The target was a RelE/ParE family toxin from Chryseobacterium, the toxin half of a type II toxin-antitoxin system; the sequence used may represent one domain of it.

Target sequence: MQERQAVVISEDVLDYLAELSYVLFKNGYFDYFENALNYVDDIYNDIFRYIYIAKRIKVHAKHRDFGDFYFVIKTNRRTAWHIYFIEKDKIYYITKILNNHLETARFLNM

The site lay mostly on target helices. It combined a greasy, aromatic surface (Leu14, Leu17, Ala18, Tyr22, Phe25, Phe33, Leu37, Tyr44, Phe48) with acidic residues (Glu11, Asp15, Glu19, Glu34, Asp41), and the strand residues Val7, Val8 and Ile9 lay at one edge. The binder was a 79-residue minibinder.

Starting binder sequence: NFIPLKMMIKKAVKLAKKLKRVPTKEDQKIILLLRQAFAIFEWLEENEENKSVSSEEIKHMEKKLEKIIKFILKELKKQ

Structure prediction before any mutation:
């Protein structure tokens, strides 16, 4: 009884995650690049883990360009990632990722 | 000089493009790592002659890039 629906992450979200690891290291959030890579890898793995079990939240009409639903991944007490997705033809498409502090701007502009 | 790393990146991209199925979690991880490698490579090119960045910092980033690309190539061989 395995997961039946594939999960496809959009190119924009993959680009965001790749840039995030570099910017977190560059801006001093991690002393070592491996730790920034591990942080992003954990988010990546959690997307595939939690999309099947997390509470899905309907996206507000004014933000429906983000996706149809989202779920939340908490990485620490202060940081939560909103993972937006649509479901089409039994595939989940991850369409947007934002943290709780940057809903309208990239995390990189903090 | 990043010529060997650039050639390794091109090889990894070529191998990744041969995947013709709905991408698995593992396929997408390889793509994520390639994009991370491209971000590091672009930083290295932008800072190639930047005297504000130490040679140790440049070498550290070069080693990180090489490690990522070697991992990607190893994973692609399992395909």

In this design, helix 2 of the binder supplied most of the interface. Its Arg35 formed salt bridges with target Glu11 and Asp15, Lys29 formed one with Asp41, and Leu32, Ile40 and Trp43 covered greasy surface. Helix 3 added Met61 against Phe25 and Lys64 in a salt bridge with Glu34. All structures, and all effects on binding reported here, were computed by modelling the interface; none was measured in an experiment.

Step 1 combined three substitutions, Leu32Lys and Arg35Tyr in helix 2 and Ile68Ala in helix 3. Introducing them into the binder was predicted to lower its affinity for the target, and the starting design remained the current lead. Leu32 had rested on target Leu17, Ala18 and Tyr44, Arg35 had bridged Glu11 and Asp15, and Ile68 had only grazed Leu37. The variant could not be placed reliably, so its new contacts are unknown. A likely factor was the loss of positive charge beside two acids, though the three changes were not separated.

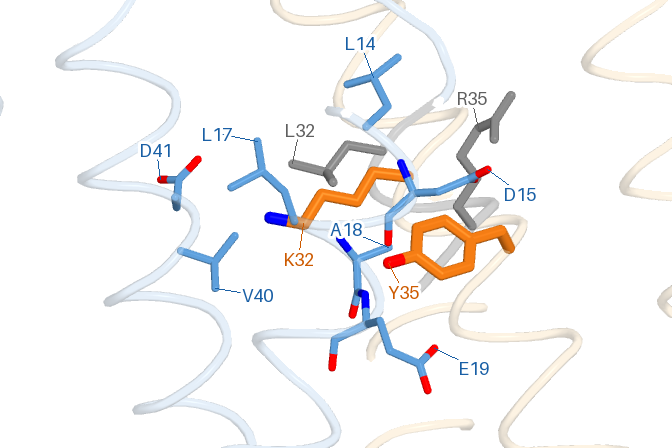
Close-up of Leu32Lys and Arg35Tyr, the variant laid onto the earlier design's pose, near target residues Leu14, Asp15, Leu17 and Ala18; the old side chains are gray, the new ones orange and the target's residues blue. Here and below, any dashes link polar atoms that lie close in one sampled model; the discussion ignores those that don't recur across predictions.

Step 2 paired Pro23Ile, in a loop, with Arg35His in helix 2. Our calculations indicated that the pair disfavored complex formation with the target, and the current lead was kept. Pro23 had touched target Val8, while Arg35 had held Glu11 and Asp15. No trustworthy placement emerged for either new side chain. Histidine is shorter than arginine and mostly uncharged at neutral pH, which may have weakened the pairing with the acids; the contribution of Ile23 is unresolved.

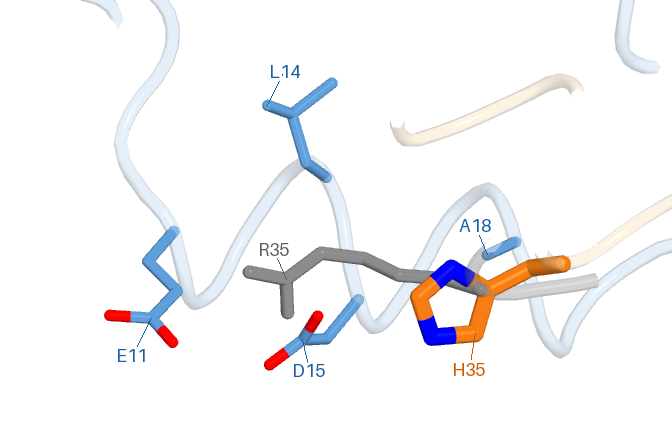
Close-up of Arg35His near target residues Glu11, Leu14, Asp15 and Ala18.

Step 3 tested a single substitution, Gln28Trp, in helix 2. With it present, the binder's hold on the target was predicted to loosen, so Gln28 stayed. The glutamine side chain had hydrogen-bonded to the backbone of target Val7 and Ile9. The modelled position of the tryptophan was too uncertain to interpret, but a bulky, mostly nonpolar ring would probably be a poor substitute for those polar contacts.

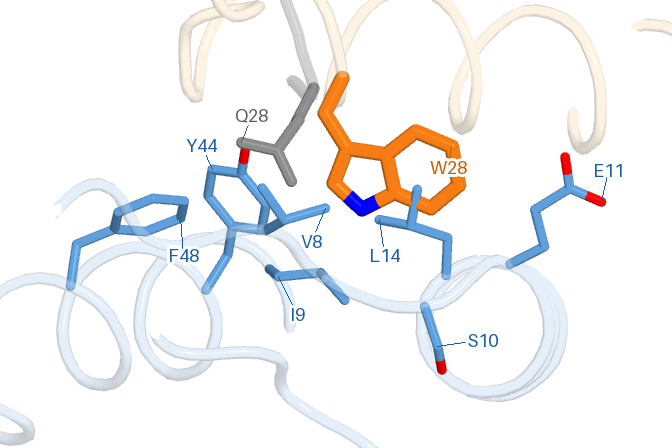
Close-up of Gln28Trp, the variant laid onto the earlier design's pose, near target residues Val8, Ile9, Tyr44 and Phe48.

Step 4 joined Pro23Thr in the loop to Lys29Ala in helix 2. Within the binder, this double change decreased the predicted affinity for the target and was not carried forward. Pro23 had met target Val8; Lys29 had formed a salt bridge with Asp41, packed against Tyr44 and hydrogen-bonded to it through its own backbone. The variant's contacts could not be assigned with confidence. Alanine has no polar group to offer Asp41 or Tyr44, a plausible part of the cost, but the two substitutions were not tested apart.

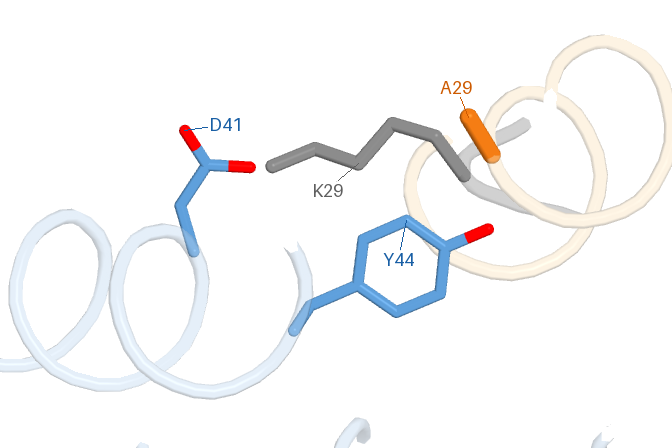
Close-up of Lys29Ala near target residues Asp41 and Tyr44.

Step 5 brought together Gln28Tyr and Leu32Val, both in helix 2. Grafting them onto the current lead was predicted to loosen its grip on the target, and the lead was unchanged. Gln28 had bonded to the target backbone at Val7 and Ile9, and Leu32 had covered Leu17, Ala18 and Tyr44. The model again gave no dependable new contacts. Valine is smaller than leucine and may have covered less of the greasy surface, but the share owed to Tyr28 cannot be told.

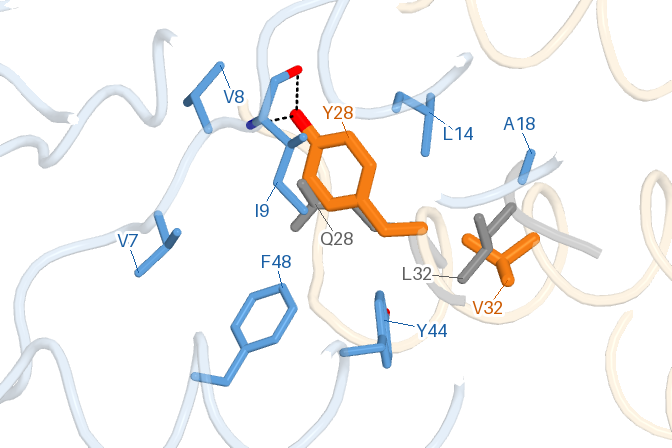
Close-up of Gln28Tyr and Leu32Val near target residues Val7, Ile9, Ala18 and Tyr44.

Step 6 placed Leu32Asn and Ile40Val together in helix 2. Introducing the two into the binder was predicted to lower its affinity for the target; neither was retained. Leu32 had sat against target Leu17, Ala18 and Tyr44, and Ile40 against Phe33. The new arrangement was unresolved. Asparagine is polar and suits a greasy patch poorly, while valine is slightly smaller than isoleucine, so either change could have contributed.

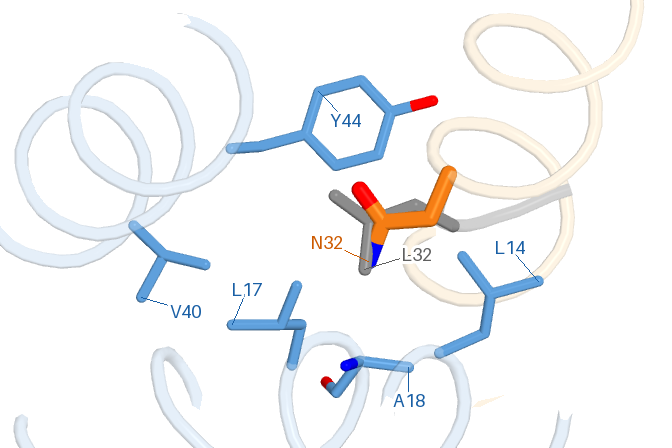
Close-up of Leu32Asn near target residues Leu14, Leu17, Ala18 and Tyr44.

Step 7 made one substitution, Arg35Lys, in helix 2. Our calculations indicated that it strongly favored complex formation with the target, and it became part of the new current lead. Arg35 had formed salt bridges with target Glu11 and Asp15 and packed against Asp15. Lys35 kept both bridges and also packed against Leu14 and Ala18. Elsewhere, Gln28 gained contact with Val8, and Ala39 with Tyr22. The benefit probably came from keeping the positive charge while the slimmer side chain also met greasy neighbors.

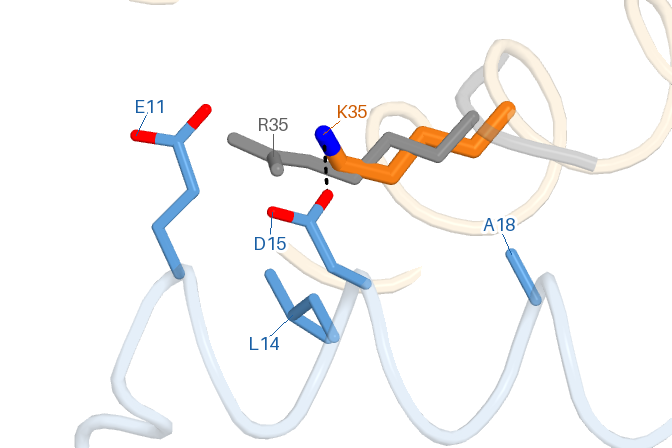
Close-up of Arg35Lys near target residues Glu11, Leu14, Asp15 and Ala18.

Step 8 combined Gln36Leu and Ala39Phe in helix 2. With both present, the binder's hold on the target was predicted to stay about the same, and the current lead was kept. Residue 36 exchanged contact with target Ala18 and Leu37 for contact with Phe33 and Leu37. Residue 39, which had met only Tyr22, now also reached Ala18 and Glu19. Lys35 lost its contact with Ala18, which may have offset some of the added greasy contact.

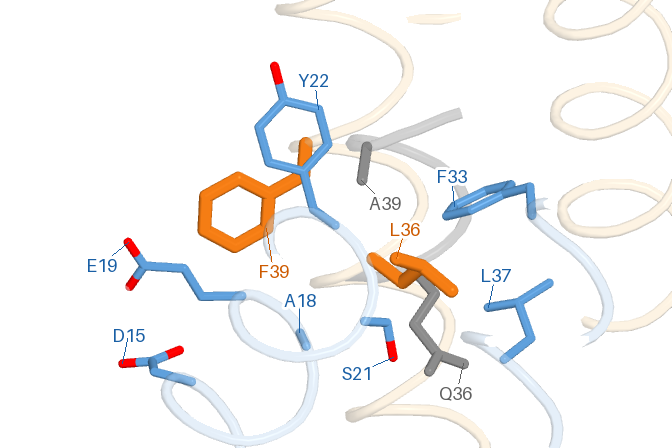
Close-up of Gln36Leu and Ala39Phe near target residues Ala18, Glu19, Tyr22, Phe33 and Leu37.

Step 9 paired Lys29Asp in helix 2 with Lys51Gly in a loop. Within the binder, the double change increased the predicted affinity for the target, and both substitutions were carried forward. Lys29 had bridged target Asp41; Asp29 gave that up but kept the backbone hydrogen bond to Tyr44 and added one from its side chain. Residue 51 had no steady target contact before or after. Ala39 and Trp43 gained contact with Phe33, and Ile40 with Leu37, while Lys25 lost its contacts with Tyr44. The extra polar bond to Tyr44 may have helped, but the contacts do not fully explain the gain or divide it between the two changes.

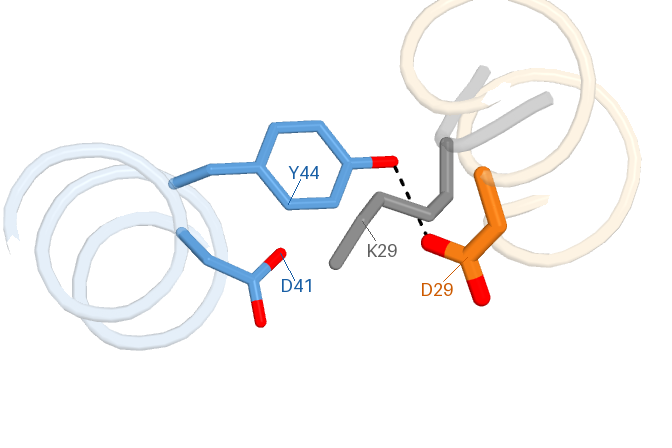
Close-up of Lys29Asp near target residues Asp41 and Tyr44.

Step 10 set Ile40Phe beside Trp43Ile in helix 2. Grafting the pair onto the current lead was predicted to loosen its grip on the target severely, and neither was kept. Residue 40 moved from target Leu37 to Phe33, and residue 43 from Phe25 and Phe33 to Tyr22. Leu32 gained contact with Leu17 and Ala18, but Ala39 lost Phe33 and binder His60 lost its hydrogen bond to Glu34. Replacing the large tryptophan with a smaller side chain likely sacrificed aromatic contact, although the effect of Phe40 was not isolated.

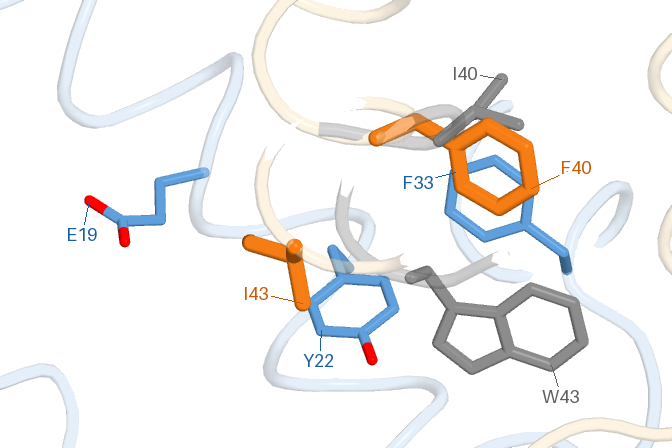
Close-up of Ile40Phe and Trp43Ile, with the old binder laid onto the new pose, near target residues Glu19, Tyr22 and Phe33.

Step 11 tested Glu57Phe alone, in helix 3. Introducing it into the binder was predicted to lower its affinity for the target by a large margin, and Glu57 was retained. The glutamate had packed against target Tyr32. The phenylalanine had no reliable modelled placement, so the contacts do not explain why the drop was so large; the loss of a charged, water-friendly side chain is one possibility.

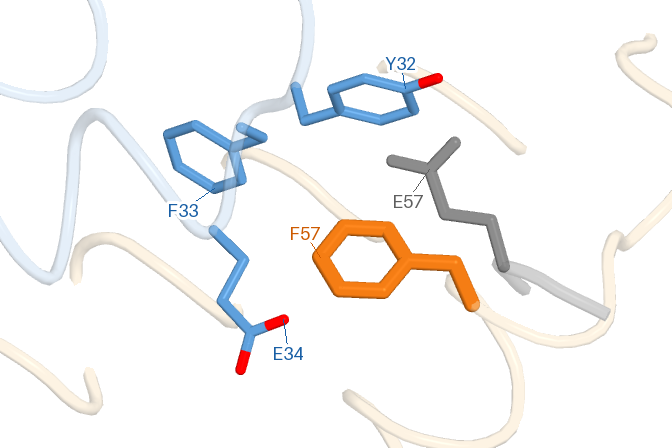
Close-up of Glu57Phe, the variant laid onto the earlier design's pose, near target residues Tyr32, Phe33 and Glu34.

Step 12 introduced Phe38Lys and Ala39Ile, neighbors in helix 2. Our calculations indicated that together they favored complex formation with the target, and both entered the current lead. Residue 38 had no steady target contact in either form. Residue 39 had touched only target Phe33; as isoleucine it also met Ala18, Glu19 and Tyr22. This broader greasy contact probably helped, despite the loss of a salt bridge between binder Glu46 and target Lys26. Any contribution from Lys38 is unknown.

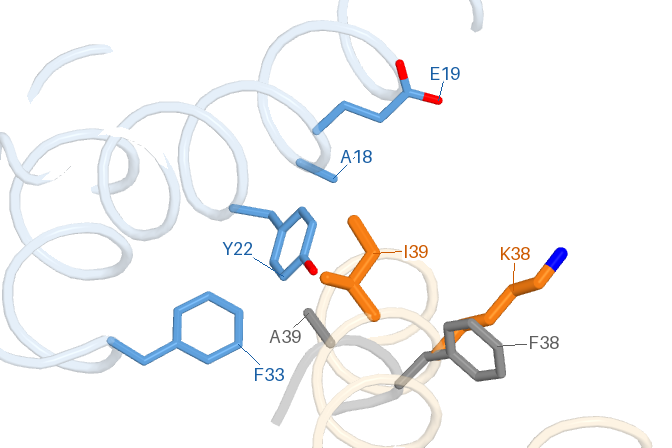
Close-up of Phe38Lys and Ala39Ile near target residues Ala18, Glu19, Tyr22 and Phe33.

Step 13 examined Ser55Glu in helix 3. With it present, the binder's hold on the target was predicted to remain about the same, and Ser55 was kept. Neither side chain made steady contact with the target, which fits the small effect. The only notable shift was that Lys64 gained contact with target Leu37.

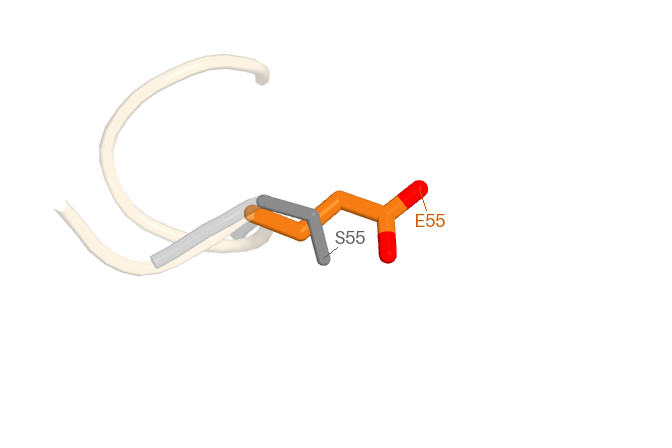
Close-up of Ser55Glu, with no target residue close enough to be drawn.

Step 14 combined Leu32Ile in helix 2 with Glu57Ile in helix 3. Within the binder, the pair decreased the predicted affinity for the target, and the current lead stood. Leu32 had met target Ala18 and Tyr44; Ile32 met Leu14, Leu17 and Tyr44. Glu57 had lightly touched Tyr32 and Phe33, whereas Ile57 made no steady contact. Losses nearby may have mattered more: Gln36 lost its hydrogen bond to Asp41, and Ile39 its contact with Phe33. The two substitutions cannot be ranked.

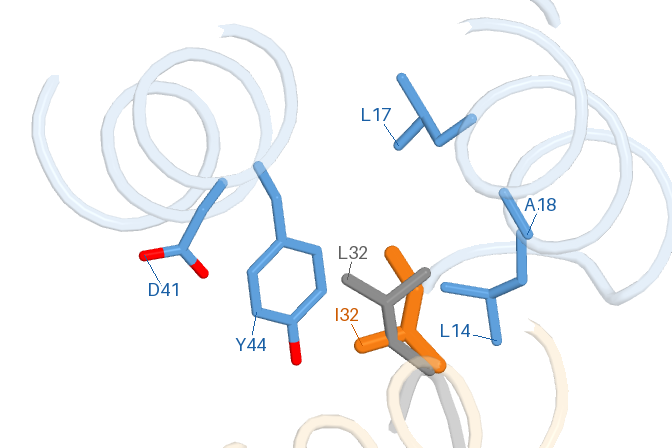
Close-up of Leu32Ile near target residues Leu14, Leu17, Ala18 and Tyr44.

Step 15 joined Pro23Asp in the loop to Gln36Glu and Glu42Lys in helix 2. Grafting all three onto the current lead was predicted to improve its grip on the target, and all were carried forward. Pro23 had packed against target Val8, while Asp23 only skimmed Ala6, Val7 and Val8. Gln36 had contacted Leu37 and hydrogen-bonded to Asp41; Glu36 met Ala18 and Leu37 but put like charge near Asp41. Residue 42, previously without steady contact, packed against Tyr22 as lysine. That new contact may have helped, but the gain belongs to the trio, and the charge at position 36 looks unfavorable by itself.

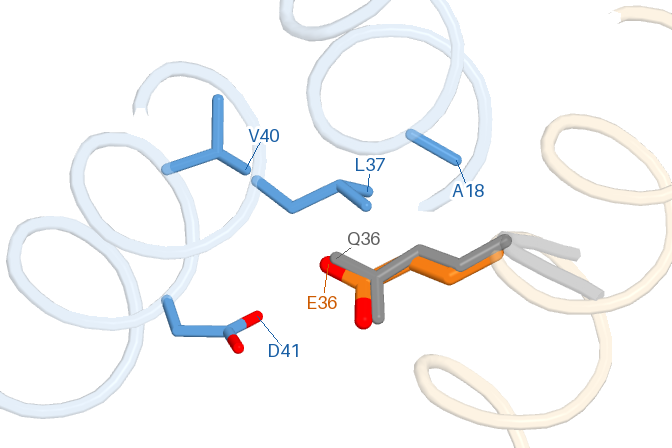
Close-up of Gln36Glu near target residues Ala18, Leu37, Val40 and Asp41.

Step 16 paired Lys35Ala with Ile39Arg in helix 2. Introducing them into the binder was predicted to lower its affinity for the target by a large margin, and neither was adopted. Lys35 had bridged target Glu11 and Asp15 and packed against Leu14; Ile39 had covered Ala18, Tyr22 and Phe33. The variant's pose was not dependable. Removing the charge that faced the two acids probably hurt, as may have placing a charged side chain on a greasy patch.

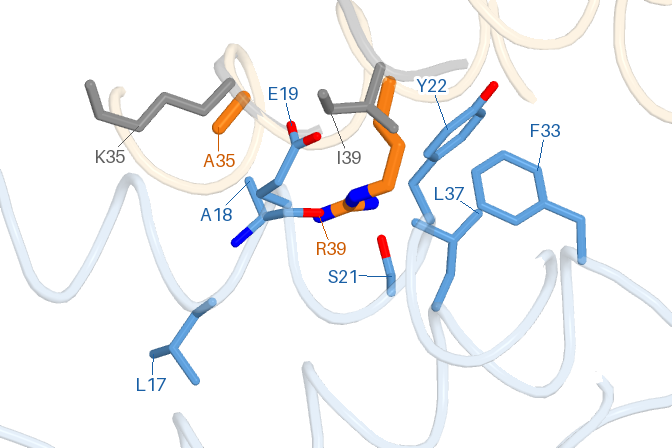
Close-up of Lys35Ala and Ile39Arg, the variant laid onto the earlier design's pose, near target residues Ala18, Glu19, Tyr22 and Phe33.

The best design overall was therefore the lead from step 15, carrying Pro23Asp, Lys29Asp, Arg35Lys, Gln36Glu, Phe38Lys, Ala39Ile, Glu42Lys and Lys51Gly. It was predicted to bind far better than the starting design.

Final binder sequence: NFIPLKMMIKKAVKLAKKLKRVDTKEDQDIILLLKEAKIIFKWLEENEENGSVSSEEIKHMEKKLEKIIKFILKELKKQ

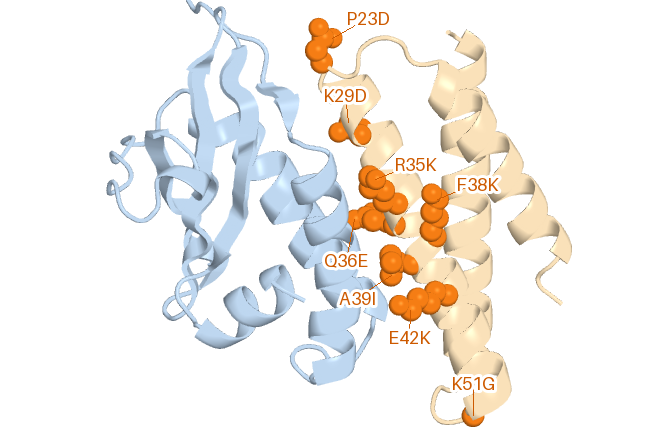
The whole final complex, with the target in pale blue, the binder in pale orange and the side chains that differ from the starting design shown as orange spheres.

Taken together, the predictions favored a binder whose helix 2 matched both the acidic and the greasy parts of this target. Position 35 gave the clearest lesson: a positive charge was needed opposite target Glu11 and Asp15, and lysine alone outperformed arginine, while tyrosine, histidine and alanine all appeared in weaker combinations. Position 28 favored glutamine, whose side chain bonded to the backbone of Val7 and Ile9; tryptophan was worse by itself, and tyrosine was worse alongside another change.

Greasy side chains suited the middle of the helix. Leucine at position 32 was never improved upon by lysine, valine, asparagine or isoleucine, though each was tested with other changes. Position 39 favored isoleucine over alanine in a paired test; phenylalanine came in a neutral pair and arginine in a much weaker one. Isoleucine at 40 and tryptophan at 43 covered Phe33 and its neighbors, and changing both was costly.

Support for aspartate at 29, and for aspartate, glutamate and lysine at 23, 36 and 42, is less certain because each arrived in a group. In helix 3, glutamate at 57 was worth keeping, since phenylalanine alone was strongly unfavorable. Lys64, never varied, paired with Glu34 in the final model. The predictions advise against removing the positive charge at 35, placing polar or charged groups on the greasy patch around Ala18 and Phe33, and exchanging Gln28 for a bulky aromatic.